The target is a bacterial acylphosphatase, with the sequence: MVRFYFRFTGRVQGVGFRFFVAMNAERCHLTGWVKNMSDGSVTAEVQGTRVEIEKFLNLIQTGNRFVRVDEIEKEERPYEENEKRFHVRY

The starting binder is a nanobody (VHH), numbered sequentially along its chain: EVQLVESGGGLVQPGGSLRLSCAASGFTFSNKYMSWVRQAPGKGLEWIGRIGLLDITDYNPSLESLVTISRDNSKNTLYLQMNSLRAEDTATYYCARDRGLTPGGSVEDLDYWGQGTTVTVSS

The predicted pose of the binder on its target:
């Protein structure tokens, strides 16, 4: 079990991307959060297995015609043992 | 400037093994998908596989039993391990940066290429 911070840049706001991220995170059994940032990027923290997180990344990059993910930045974060769900933050 | 430099090619006997390396510079290596592609003499490009952001690999199904892709982000280096080499594995081997846009991988996602290293499998 690992936890990662991601920052997604590109055409990622105003196109339903946060909800698309949340749906796919839950499908992949991940917990964490996703949030729009004032600079136009979308950030997230997700935790689960490396395989589940990589599957999630593949799904969100390819599953929506209105979303274009141009760059993904990542950073490993400490695991959160009490996190049970994936949430959209505002 | 993005640079990808392959090394480790050469002459190897059938049944042998070889590890190719690809030194990357000019971008944040750990944040990019990376791929290997080969081209046999007189043939088209054949995608070998890729490695994702969390080191999960996708392989061409026809090559999956013969190859292993790995990376060392601390050295900005991509690796291709090849085992049980055959004459048909003779090719120029390229590393490439991969945009990661196609599920399971695609050569059309590759935006920067190395110069290649030549592997010759000969008895």
């Amino acid at each position: 079990m690992v936890r990662f911070y991601f920052r997604f840049t590109g055409r990622v706001q105003g196109v339903g991307f946060r909800f698309f991220v949340a749906m796919n995170a839950e499908r992949c059994h991940l917990t964490g959060w996703v949030k729009n940032m004032s600079d136009g990027s979308v950030t997230a923290e997700v935790q689960g297995t490396r395989v589940e997180i990589e599957k999630f990344l593949n799904l969100i990059q390819t599953g929506n015609r209105f979303v274009r993910v141009d760059e993904i930045e990542k950073e490993e974060r400490p695991y959160e043992e009490n996190e049970k769900r994936f949430h959209v933050r505002y | 400037e993005v640079q990808l430099v392959e090394s480790g090619g050469g002459l190897v006997q059938p049944g042998g093994s070889l590890r190719l390396s690809c030194a990357a510079s000019g971008f944040t290596f750990s944040n990019k998908y990376m791929s290997w592609v080969r081209q046999a003499p007189g043939k088209g490009l054949e995608w070998i596989g890729r490695i994702g952001l969390l080191d999960i690999t996708d392989y061409n199904p026809s090559l999956e039993s013969l190859v292993t892709i790995s990376r060392d982000n601390s050295k900005n280096t991509l690796y291709l391990q090849m085992n049980s080499l055959r004459a048909e594995d003779t090719a120029t081997y390229y590393c490439a940066r991969d945009r990661g846009l196609t599920p399971g991988g695609s050569v059309e996602d590759l935006d920067y290429w190395g110069q290649g290293t030549t592997v010759t499998v000969s008895s």

All structures and binding changes described here are computational predictions, not experimental observations.

## Candidate 1: N31H and L54K

N31H in CDR1 and L54K in CDR2 are together predicted to leave the nanobody a much weaker binder. In the starting design, N31 only grazes target I72, E73 and K74, whereas L54 packs against target F4, R50, I53 and E54 and forms a backbone hydrogen bond to E54. The variant has no reliable pose. Placing a charge among largely nonpolar surfaces, close to an arginine, is a plausible cause, although the two mutations cannot be separated. The starting sequence remains the working design.

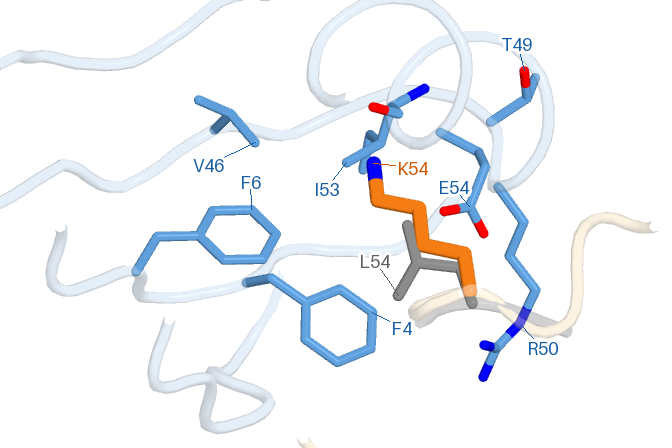
L54K, overlaid on the earlier pose near target F4, R50, I53 and E54, with the old side chain gray, the new one orange and target residues blue. Only one of the repeated predictions is pictured each time, with dashes for its possible hydrogen bonds; a bond that most other predictions lack is treated as absent in the text.

## Candidate 2: N31D

The N31D variant is expected to lose affinity and is set aside. Unlike the loosely placed asparagine, D31 rests against target I72 and hydrogen-bonds to its backbone. Binder L54 also gains target L57, but binder L53 loses target I72 and K74, and binder R50 loses its hydrogen bond to target N58. The local gain seems to cost more elsewhere.

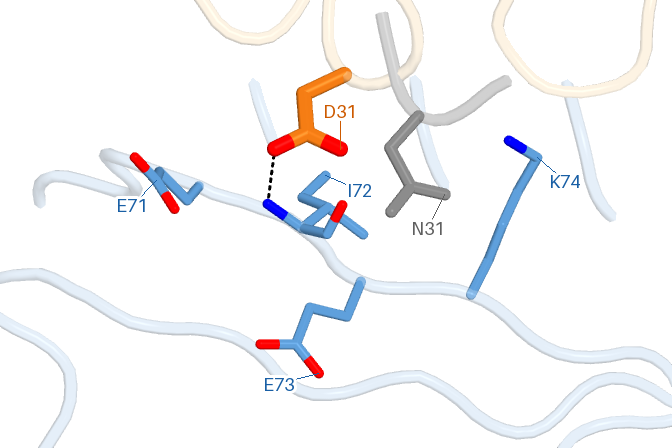
N31D beside target E71, I72, E73 and K74.

## Candidate 3: S30A and G52Q

The pair S30A and G52Q is modelled as affinity-enhancing. In CDR1, A30 keeps the backbone hydrogen bond that serine makes to target K74. In CDR2, where glycine scarcely reaches target E54, Q52 lies against that residue and hydrogen-bonds to target N58. Binder D55 and I56 gain backbone hydrogen bonds to E54, while the bonds from binder Y33 to E54 and binder R50 to N58 disappear.

Glutamine has the length and the amide group to engage successive turns of the target helix, which may explain the gain, but neither mutation is tested alone. Both enter the working design.

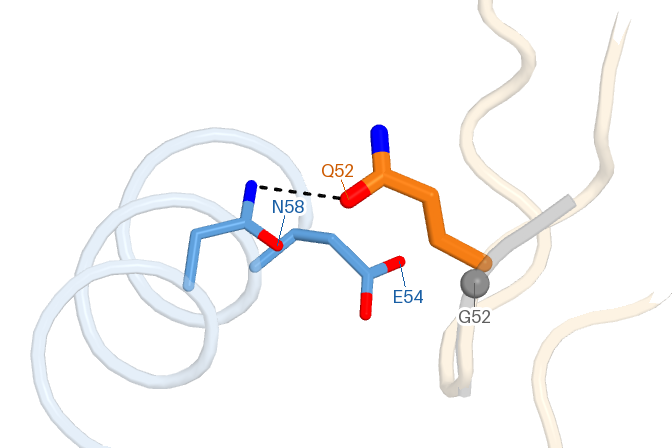
G52Q with target E54 and N58.

## Candidate 4: L54W

L54W is predicted to make the nanobody bind far worse. Leucine fits between target F4, on a strand, and the helix bearing target R50 and I53; with tryptophan, the complex cannot be modelled with confidence. Since tryptophan is also hydrophobic, its bulk and rigid shape are the likely difficulty. L54 is retained.

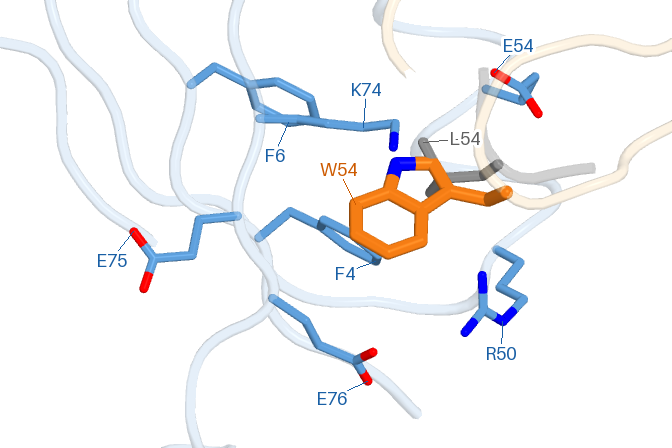
L54W, overlaid on the earlier pose near target F4, F6, R50, E54 and K74.

## Candidate 5: N31Y and P103T

N31Y with P103T leaves a weaker binder in the prediction, and neither is kept. Y31 packs against target E73 and K74, while in CDR3 the faint contact of P103 with target T62 gives way to no stable contact. Binder A30 loses its hydrogen bond to K74, binder K32 its salt bridge to target E71, and binder I56 its packing against target R50. The aromatic ring may displace its CDR1 neighbours, though P103T could contribute.

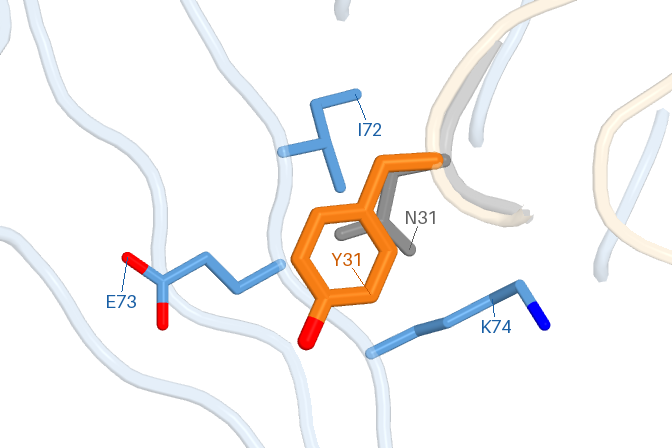
N31Y beside target I72, E73 and K74.

## Candidate 6: D55S

The D55S variant is expected to lose a great deal of affinity, so D55 stays. The aspartate bonds to target E54 through its backbone, which serine could in principle also do, yet no dependable pose emerges. The contacts do not explain this; the side chain may help to shape CDR2.

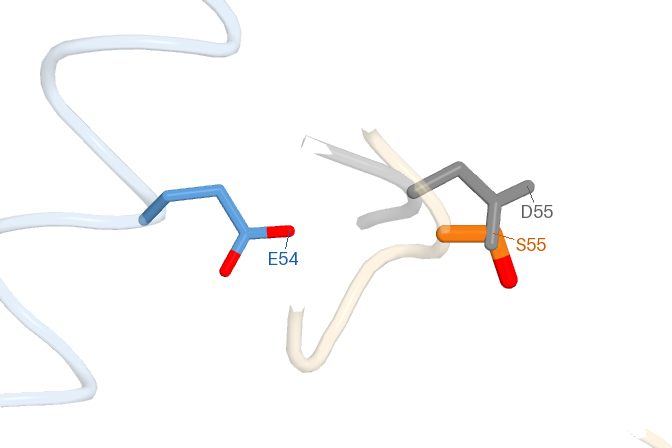
D55S with target E54.

## Candidate 7: L101P

L101P, in CDR3, is computed to enhance affinity. Leucine only brushes target Q61 and T62, whereas proline settles against target N58 and Q61. Its compact ring probably suits this helical surface, and its restricted backbone may steady the loop, apparently outweighing the loss of the hydrogen bond from binder Y33 to N58. P101 joins the working design.

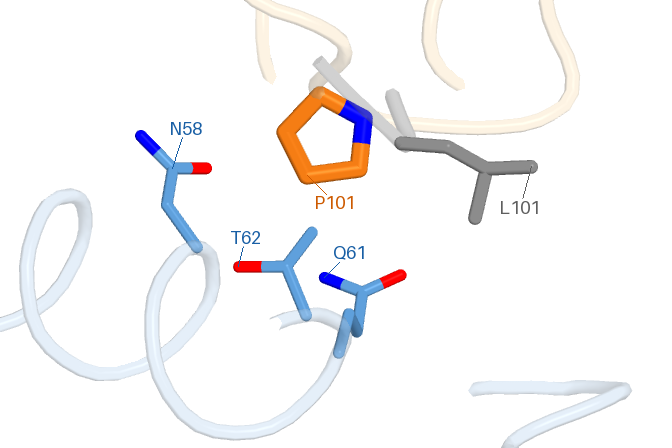
L101P with target N58, Q61 and T62.

## Candidate 8: Q52S and L53W

Q52S and L53W together make the modelled binding far worse, and both are discarded. In the working design, Q52 engages target E54 and N58, while L53 packs against target L57 and I72 and bonds to E54 through its backbone. The variant cannot be placed reliably. Serine may be too short to reach N58, and tryptophan too large to lie between helix and strand, but their shares of the loss are unknown.

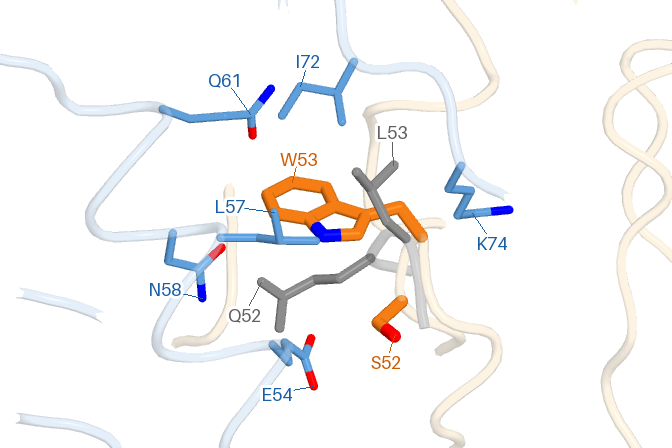
Q52S and L53W among target E54, L57, N58 and I72.

## Candidate 9: N31E

N31E is predicted to leave the binder weaker and is not adopted. Glutamate replaces the glancing contacts of asparagine with packing against target E73 and a hydrogen bond to the backbone of target K74, and binder P101 gains target T62. These additions do not account for the decline. One possibility is that a carboxylate is unfavourable near the target's acidic E71 and E73.

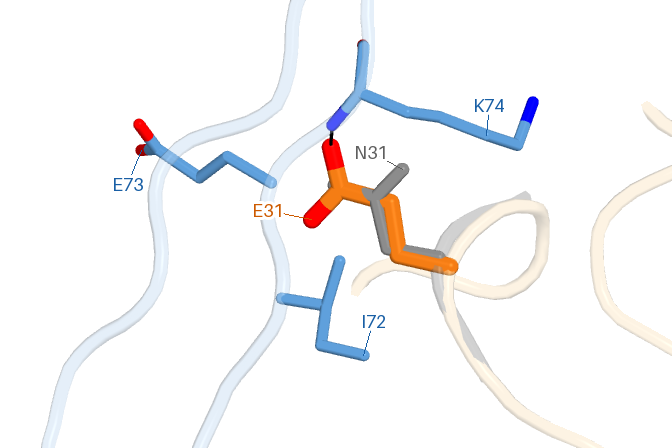
N31E beside target I72, E73 and K74.

## Candidate 10: K32Y

The K32Y variant is expected to lose affinity sharply. Lysine forms a salt bridge with target E71, which the uncharged tyrosine hardly contacts. With no other contact change evident, this charge pair appears to be an important anchor for CDR1, and K32 is retained.

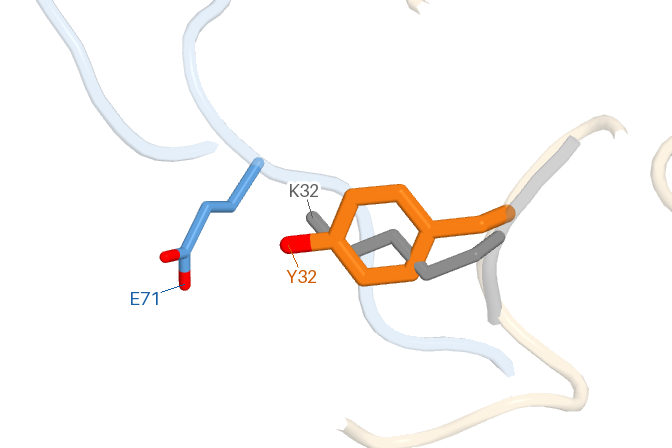
K32Y with target E71.

## Candidate 11: I56P

I56P is modelled as strongly affinity-reducing and is dropped. Isoleucine packs against target V51 and E54 and forms a backbone hydrogen bond to E54. Proline keeps only the E54 packing, and a new contact between binder P101 and target T62 does not compensate. Proline has no backbone NH to offer a carboxylate, which, with the loss of V51, probably explains the result.

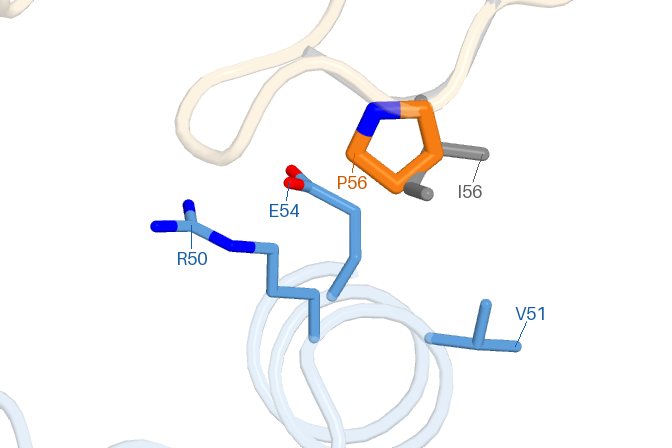
I56P with target R50, V51 and E54.

## Candidate 12: P101F

P101F is predicted to make the nanobody bind much less well. Phenylalanine gives up proline's packing against target N58 and Q61 and merely skims target T62 and V69, although binder Y33 recovers its hydrogen bond to N58. As leucine also makes little contact here, compact shape seems to matter more than hydrophobic area. The working design keeps P101.

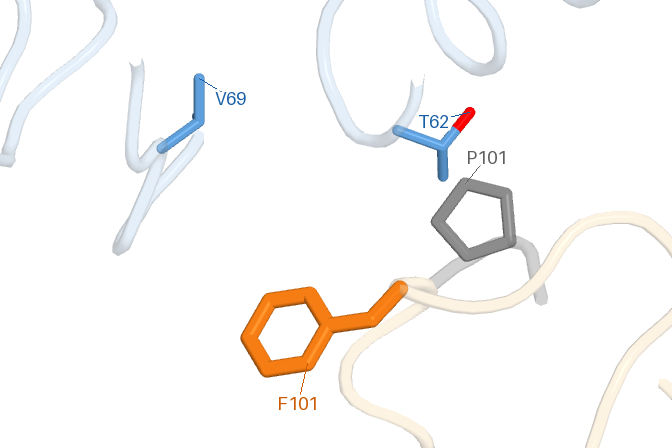
P101F near target T62 and V69, with the earlier binder overlaid on the new pose.

## Candidate 13: L54Y

L54Y leaves a far weaker binder in the prediction and is rejected. In the working design, L54 nestles among target F4, F6, R50 and I53; the tyrosine variant finds no convincing pose. The neighbouring phenylalanines might seem to invite another ring, but the site appears unable to house a long, flat side chain with a polar tip.

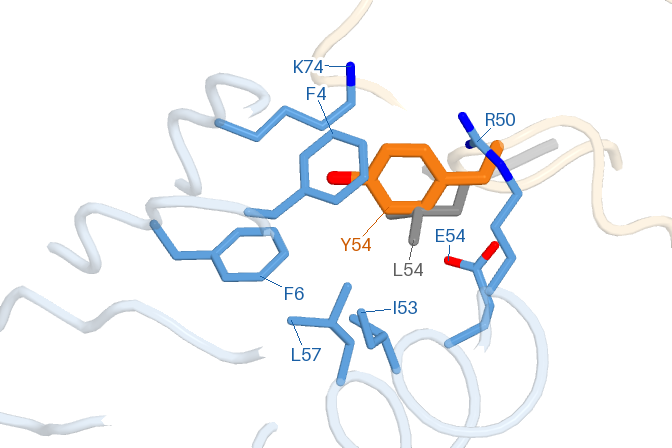
L54Y, overlaid on the earlier pose near target F4, F6, R50 and I53.

## Candidate 14: L54H

The L54H variant is expected to lose much of its affinity, and leucine again stays. No trustworthy pose replaces the packing of leucine against target F4, F6, R50 and I53. Histidine is smaller than tyrosine, which suggests that polarity or planar shape matters here as well as size.

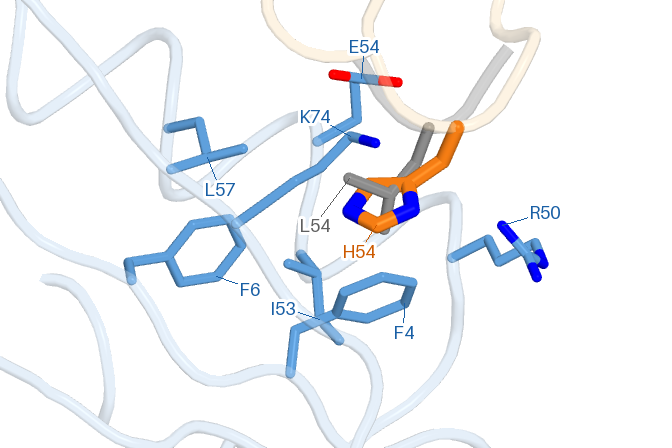
L54H, overlaid on the earlier pose among target F4, F6, R50 and I53.

## Candidate 15: N31W

N31W is computed to reduce affinity greatly and is not carried forward. Tryptophan packs against target I72, E73 and K74, which asparagine only grazes, and hydrogen-bonds to the I72 backbone. However, the salt bridge from binder K32 to target E71 is lost, as in the candidate containing N31Y. A bulky residue here seems to gain its contacts at the expense of a more valuable neighbour.

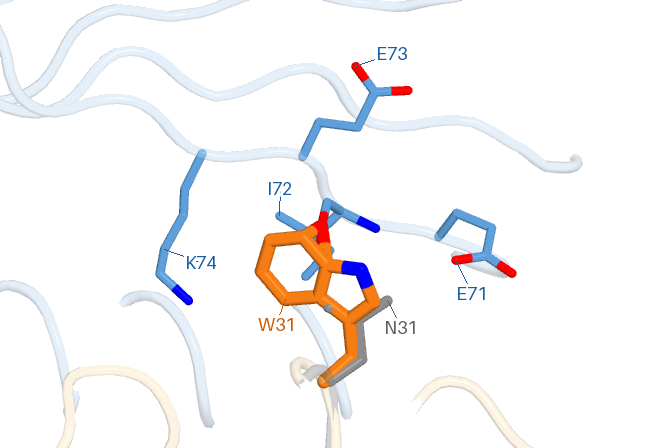
N31W beside target E71, I72, E73 and K74, with the earlier binder overlaid on the new pose.

## Candidate 16: L54W with P101 present

L54W, now in a working design that carries P101, again makes the predicted binding far worse and is discarded. Leucine's fit against target F4, F6, R50 and I53 once more gives way to an uncertain pose. The change in CDR3 evidently does not offset the presumed crowding at CDR2.

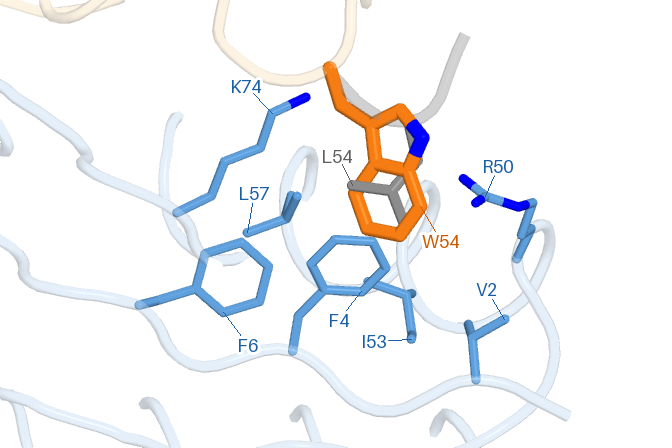
L54W among target F4, F6, R50, I53 and L57.

## Candidate 17: G100K

G100K, in CDR3, is predicted to leave the nanobody a stronger binder and enters the working design. Glycine has no persistent contact with the target, and lysine only lightly touches target Q61, but binder Y33 now packs against Q61. No new salt bridge appears, so the benefit may be indirect, perhaps through a less flexible loop that helps to position Y33.

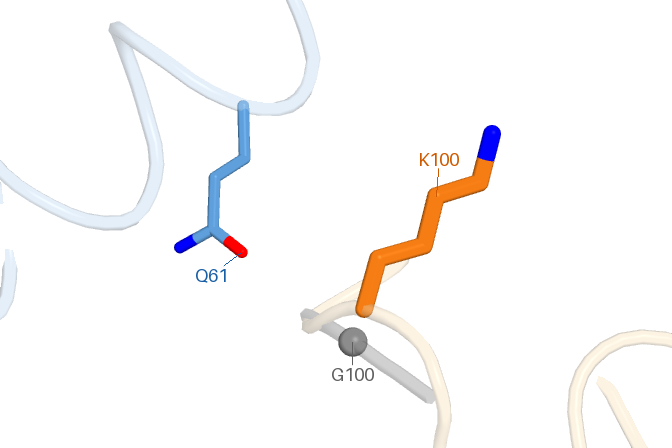
G100K with target Q61.

## The resulting design

The best design carries S30A, G52Q, G100K and L101P, and is predicted to bind far better than the starting nanobody, with a confidently modelled interface.

Its sequence is: EVQLVESGGGLVQPGGSLRLSCAASGFTFANKYMSWVRQAPGKGLEWIGRIQLLDITDYNPSLESLVTISRDNSKNTLYLQMNSLRAEDTATYYCARDRKPTPGGSVEDLDYWGQGTTVTVSS

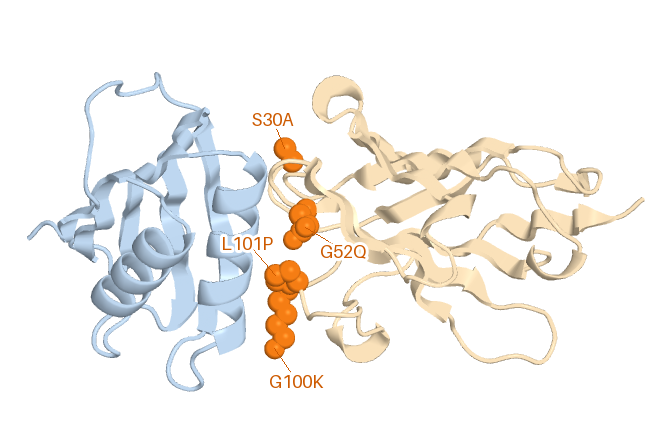
The final complex, with the target pale blue, the binder pale orange and the side chains from S30A, G52Q, G100K and L101P as orange spheres.

The predictions favour an interface centred on CDR2. Binder L53 and L54 supply aliphatic side chains between the target's helix and strands, I56 covers target R50, V51 and E54, and the backbone of binder residues 53 to 56 hydrogen-bonds to E54. Aspartate is preferred to serine at binder position 55, and glutamine at 52 reaches target N58, although its contribution is never isolated. On either side, the favoured binder has a positive K32 opposite target E71 and a compact P101 against target N58 and Q61, with K100 nearby and Y33 packing against and hydrogen-bonding to Q61.

The predictions disfavour aromatic residues at binder position 54, and probably lysine too, along with proline at 56, larger hydrophobic residues at 101 and loss of the charge at 32. Position 31 is best left as a lightly engaged asparagine: acidic or bulky replacements add local contacts, yet lower the predicted affinity.